User: A phenylalanine sits beside a tyrosine on a helix of my target, an RCK N-terminal domain-containing protein. What does a nanobody need to cover this aromatic patch and its surroundings?

Target sequence: MLIFGHPLINMQKFSHYKNIFIKTNVNCFDYNEQNIKSAKEEKVDFAIYVKNDDEVLLSNALGAKYILIEDENLAKIASKMAEFYMFDSKILFLLDNLENNLKKAYELSVDGVCLKSHIRQS

Starting nanobody: EVQLLESGGGEVQPGGSLRLSCAASGFTISTYIMSWYRQAPGKQREWVSIILSYGNTLYAESVKGRFTISRDNAKNTLYLQMSSLRAEDTAVYYCARTDFYGTGGDATVKTYWGQGTLVTVKP

Model: Every structure and binding outcome here comes from computational prediction, not measurement. Residues are numbered sequentially along each chain, without an antibody scheme.

That phenylalanine is target F84, and the starting binder meets it with framework Y37 and with T98, F100 and V109 of CDR3. CDR3 also reaches target K76, K80, M81 and Y85. CDR2 mainly covers a second helical stretch, which carries target D54, L57, L58 and A61.

User: Is the I33L/T108G variant a stronger binder than the starting design, or a weaker one?

Model: A stronger one, by prediction, so it becomes the current lead. In CDR1, binder I33 only grazes target L57, M81 and Y85, whereas leucine settles against L57. In CDR3, T108 has no steady partner, and glycine there brushes target K80. Binder I50 loses its packing against target Y85. Leucine may fit the hydrophobic surface better, or glycine may ease the loop's turn, but neither mutation can be credited alone.

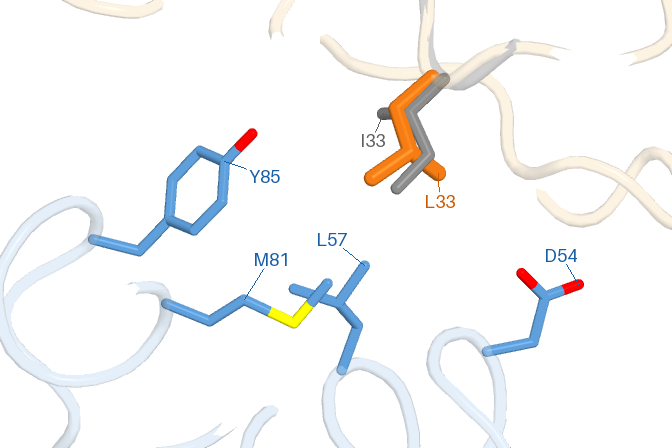
I33L, with the old side chain in gray, the new one in orange, and target D54, L57, M81 and Y85 in blue. Each close-up shows one of several predicted models, with close polar atoms joined by dashes; the text counts only contacts that most of the models share.

User: Is F100L bad news for binding?

Model: Yes, it is predicted to be very bad news. Binder F100 lies against target K80, M81, F84 and Y85, and with leucine the nanobody has no reliable placement. Leucine is hydrophobic too, but probably cannot replace a broad, flat ring among these aromatic and long side chains.

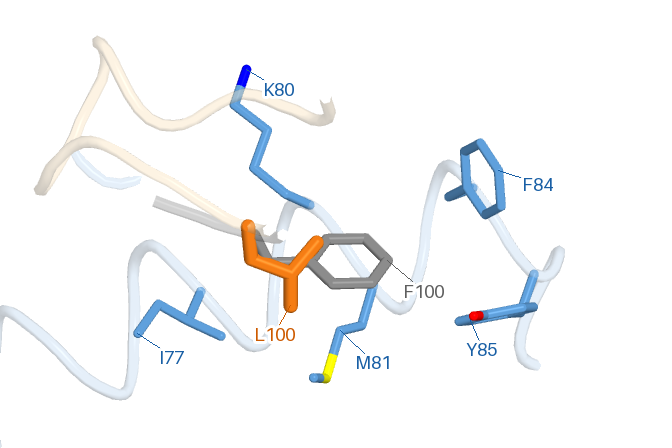
F100L overlaid on the lead's pose, with target I77, K80, M81, F84 and Y85.

User: How does L52W/F100H look for binding?

Model: Poor; predicted binding deteriorates sharply. In the lead, CDR2's L52 contacts target D54, L57 and L58, while F100 occupies the aromatic patch. The variant yields no trustworthy complex. Tryptophan may be too bulky and histidine too small and polar, though their effects cannot be separated.

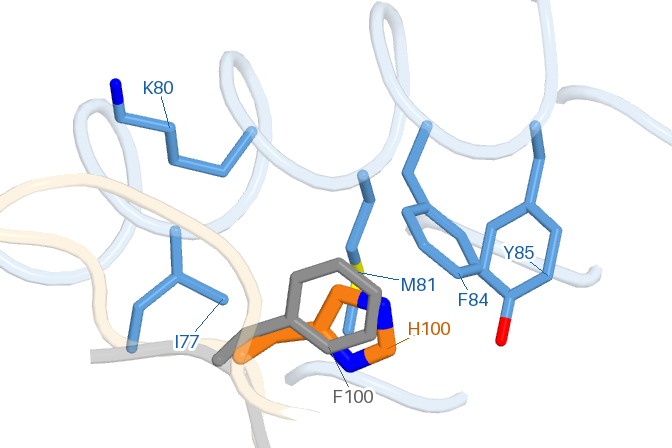
F100H overlaid on the lead's pose, with target I77, K80, M81, F84 and Y85.

User: Does V109I make this binder stickier to the target?

Model: No, it is modelled as less sticky. Valine and isoleucine at this CDR3 position both rest against target K80 and F84, so the contacts don't explain the loss. Perhaps the extra methyl group is awkward in a space that valine already fills.

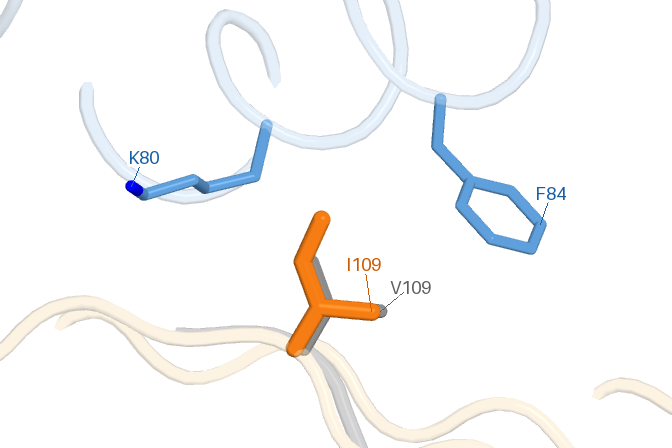
V109I beside target K80 and F84.

User: Say what I50Y does to the interaction with the target.

Model: It greatly loosens the predicted interaction. Binder I50, in CDR2, only skims target Y85 in the lead, and with tyrosine the binding arrangement becomes uncertain. Light contact need not mean spare room, and a large, rigid ring may crowd the interface here.

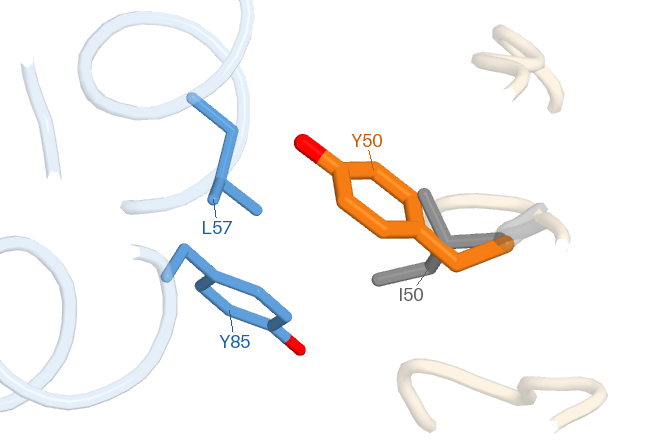
I50Y overlaid on the lead's pose, with target L57 and Y85.

User: Is the variant with binder mutation L58W worse at binding than the current lead?

Model: Yes, it is predicted to be far worse. The binder's L58, in CDR2, sits against target A61, and the tryptophan version finds no dependable position on the target. Alanine's small side chain lets a partner come close to the helix, which may suit leucine while leaving too little room for an indole ring.

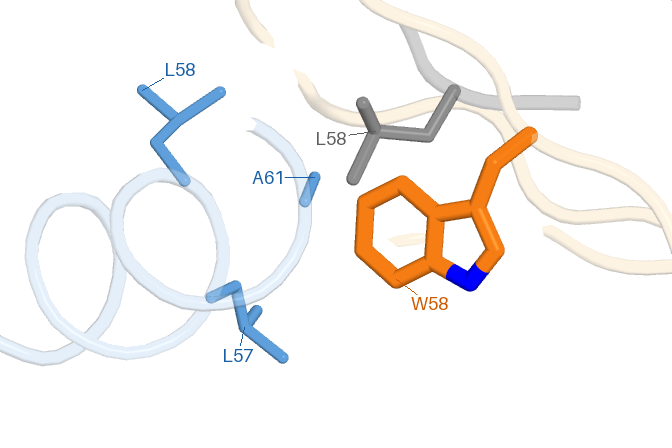
Binder mutation L58W near target L57, L58 and A61.

User: Which better describes F100I: a stronger binder than the current lead, or a weaker one?

Model: A much weaker one, as computed. The lead's ring touches target K80, M81, F84 and Y85, but isoleucine gives no convincing docked structure. Together with the leucine result, this suggests that hydrophobicity alone is insufficient at binder position 100.

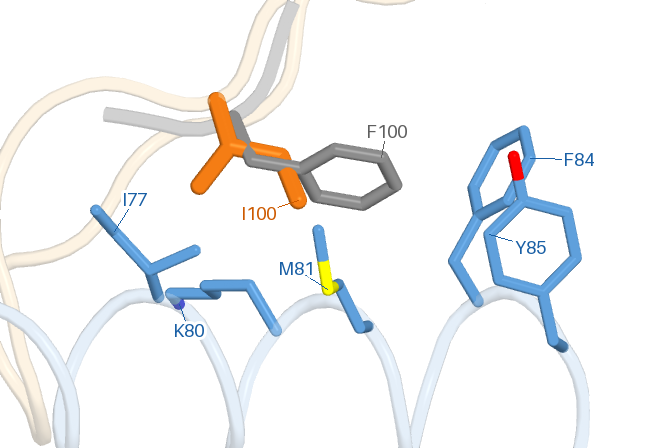
F100I overlaid on the lead's pose, with target I77, K80, M81, F84 and Y85.

User: Is Y101R bad news for the binder?

Model: No, the prediction is good news, and this variant becomes the current lead. Tyrosine at this CDR3 position hardly reaches target I77, while arginine lies against it, presumably using its hydrocarbon stem. Over in CDR2, binder S53 gains a backbone hydrogen bond to target D54. No salt bridge appears, so the benefit may come from how the loops settle more than from the charge.

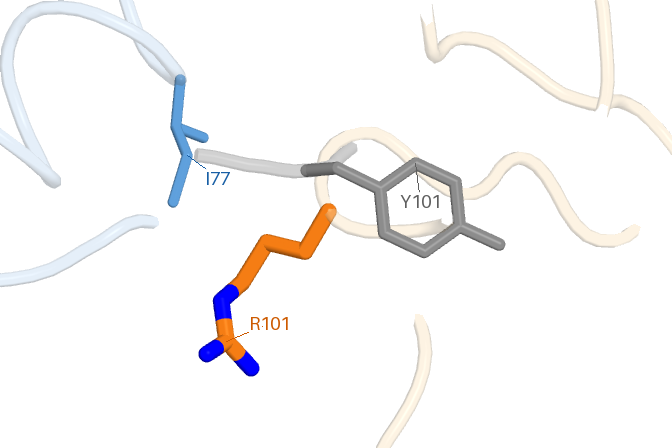
Y101R beside target I77.

User: How does binding look with S53Q/L58G in the binder?

Model: Poor; it is expected to deteriorate badly. In the lead, binder S53 makes that backbone hydrogen bond to target D54, and binder L58 covers target A61. The variant cannot be placed with confidence. Glycine removes a hydrophobic side chain and glutamine may disturb CDR2, so either or both could be responsible.

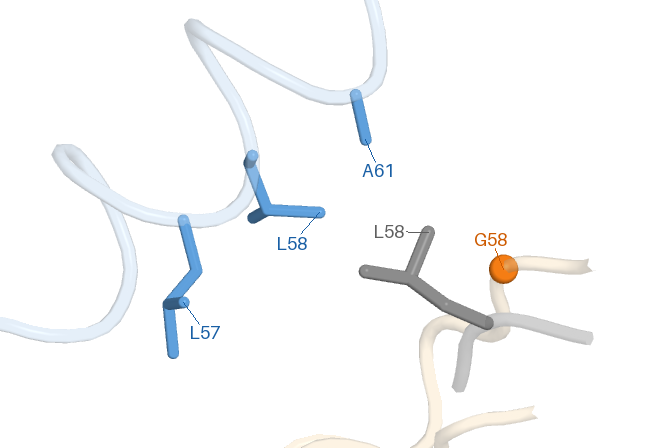
Binder mutation L58G near target L57, L58 and A61.

User: Does L33R make the nanobody stickier?

Model: No, less sticky, according to the prediction. Arginine trades leucine's packing against target L57 for contact with target D53 and salt bridges to target D53 and D54. Meanwhile, binder S53 loses its backbone hydrogen bond to D54. The new charge pairs apparently fail to repay those losses, perhaps because charged groups must shed water to meet.

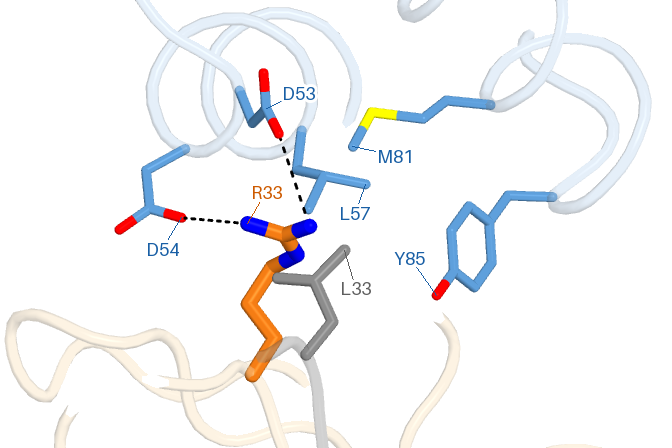
L33R among target D53, D54, L57, M81 and Y85.

User: What does R101P do to the interaction?

Model: It tightens the modelled interaction greatly, and the current lead now carries proline here along with I33L/T108G. Arginine's packing against target I77 gives way to glancing contacts with target K76, I77 and K80. The gains lie further along CDR3: binder T103 makes a backbone hydrogen bond to target N73 and leans on K76, and binder A107 makes a backbone hydrogen bond to target K80. Proline restricts the backbone, so it plausibly holds the loop in a shape that presents these neighbors to the helix.

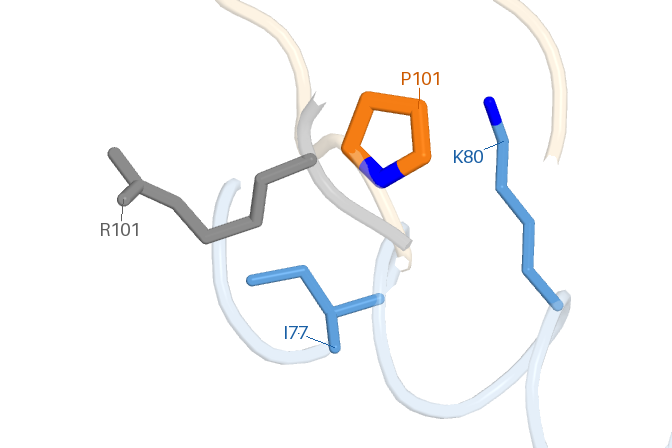
R101P beside target I77 and K80.

User: Is the T98N variant worse at binding than the current lead?

Model: Yes, its computed binding is worse. Both residues at this CDR3 position contact target F84, so the contacts offer no clear cause. Threonine's methyl group may suit the aromatic ring better than asparagine's polar amide does.

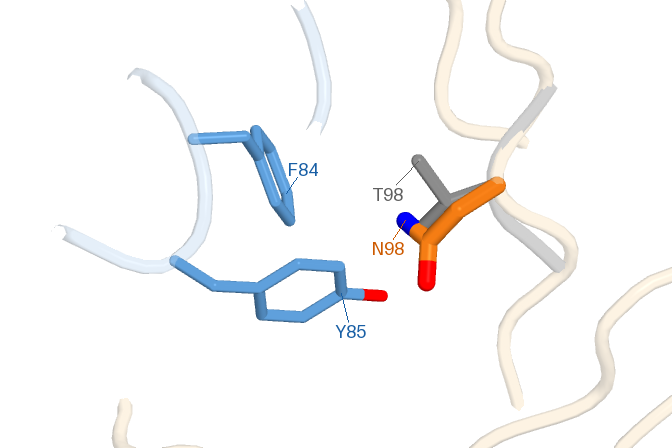
T98N beside target F84 and Y85.

User: Is Y54S/P101S a stronger binder than the current lead, or a weaker one?

Model: A far weaker one, in the prediction. CDR2's Y54 has both packing and a backbone hydrogen bond with target D54, whereas serine offers only a hydrogen bond. Serine at binder position 101 has no steady target contact. Binder L33 and L52 both lose their packing against target L57, and binder S53 loses its bond to D54, although binder I50 regains target Y85. This suggests a shift across the interface, which cannot be assigned to either mutation alone.

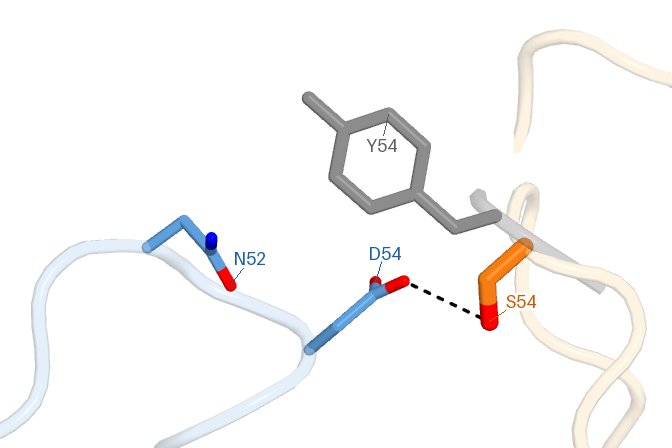
Y54S beside target N52 and D54.

User: Would N56S be bad news for binding?

Model: No, it is predicted to be neither good nor bad, and the lead keeps asparagine. Either side chain at this CDR2 position rests against the target's L58, so the amide seems dispensable.

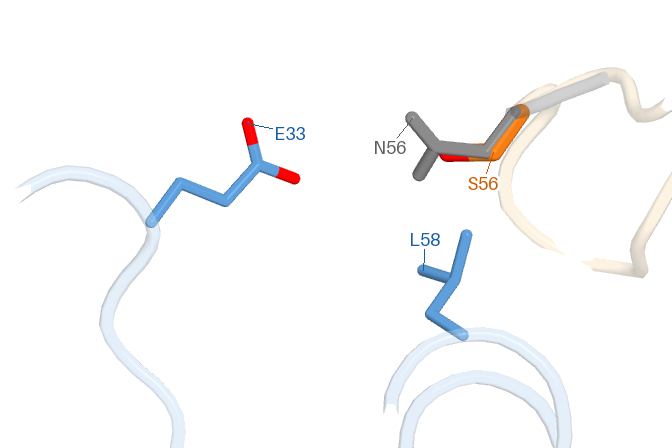
N56S with target E33 and L58.

User: How does F100Y look?

Model: Poor; modelled binding falls steeply. Tyrosine retains the ring that meets target K80, M81, F84 and Y85 in the lead, yet no reliable complex emerges. Its added hydroxyl may lack room or a hydrogen-bond partner. With the aliphatic replacements also faring badly, the site seems to favor both phenylalanine's shape and its nonpolar tip.

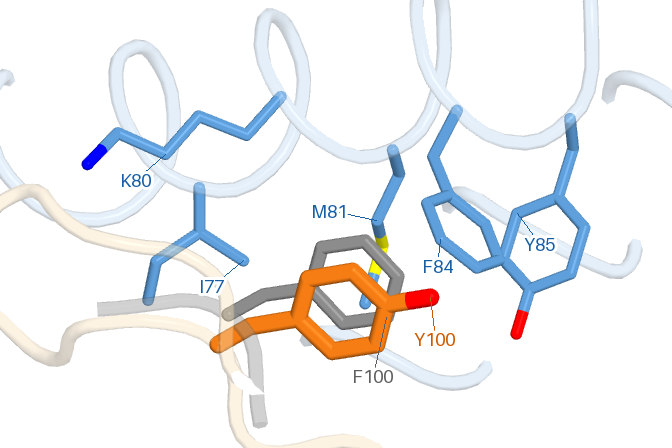
F100Y overlaid on the lead's pose, with target I77, K80, M81, F84 and Y85.

User: Does P101Q make this binder stickier?

Model: No, it is expected to be much less sticky. Glutamine makes fuller contact with target I77 than proline does, but binder T103 loses its backbone hydrogen bond to target N73 and its packing against K76. This supports the inference that position 101 matters more for loop shape than for direct contact.

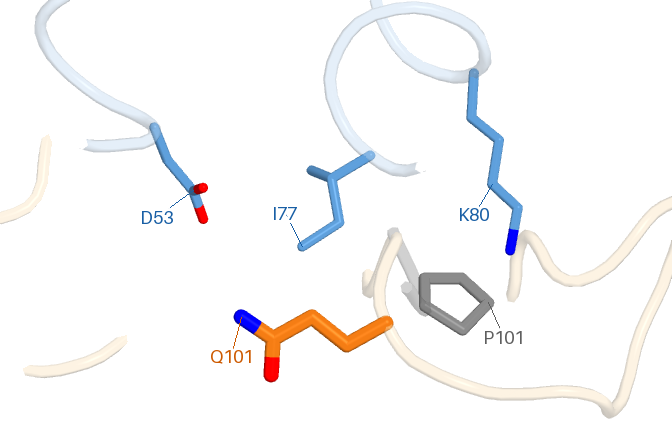
P101Q with target D53, I77 and K80.

User: Say what I50V/G102W does to the interaction.

Model: It loosens the predicted interaction severely. In the lead, binder I50 brushes target Y85, and CDR3's G102 lightly touches target N73, K76 and I77. The variant has no well-defined placement. Tryptophan could crowd the helix or distort the loop, but the shorter side chain at position 50 may also contribute.

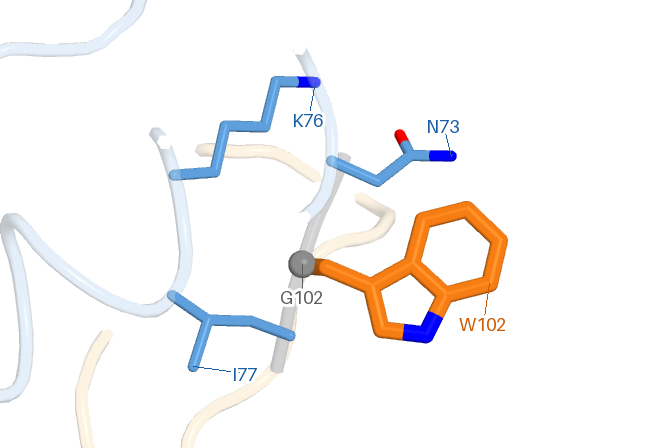
G102W beside target N73, K76 and I77.

User: Which variant ranks highest overall?

Model: The one carrying I33L/Y101P/T108G relative to the start. It is predicted to bind far better than the starting design, with a confidently modelled interface.

Its sequence: EVQLLESGGGEVQPGGSLRLSCAASGFTISTYLMSWYRQAPGKQREWVSIILSYGNTLYAESVKGRFTISRDNAKNTLYLQMSSLRAEDTAVYYCARTDFPGTGGDAGVKTYWGQGTLVTVKP

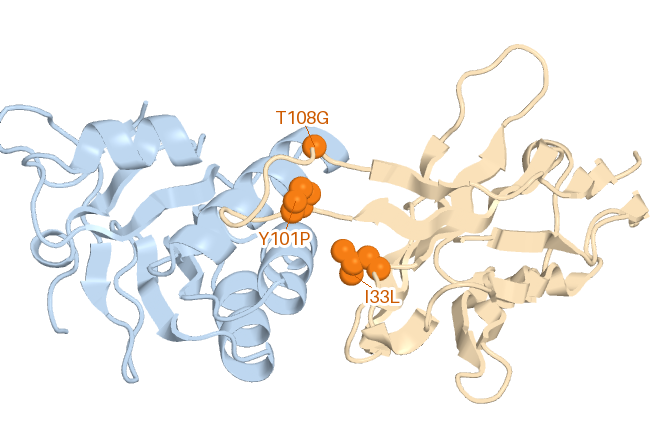
The whole final complex, with the target in pale blue, the binder in pale orange, and side chains that differ from the start as orange spheres.

User: What does this target want from a binder?

Model: The predictions favor phenylalanine at binder position 100, against target K80, M81, F84 and Y85, with compact T98 and V109 also meeting F84. They favor proline at 101, probably to shape CDR3 so that T103 and A107 can hydrogen-bond to target N73 and K80.

On the other helical stretch, the favored design sets binder leucines 33, 52 and 58 against the hydrophobic surface of target L57, L58 and A61, while binder S53 and Y54 make backbone hydrogen bonds to target D54. Binder position 56 accepts asparagine or serine, and G108 is supported only in combination with L33.

The predictions argue against replacing binder F100, even with close relatives, against large rings at binder positions 50 and 58, and against isoleucine at 109 or asparagine at 98. They also disfavor trading the leucine at 33 for salt bridges, or the proline at 101 for a side chain that touches the target more.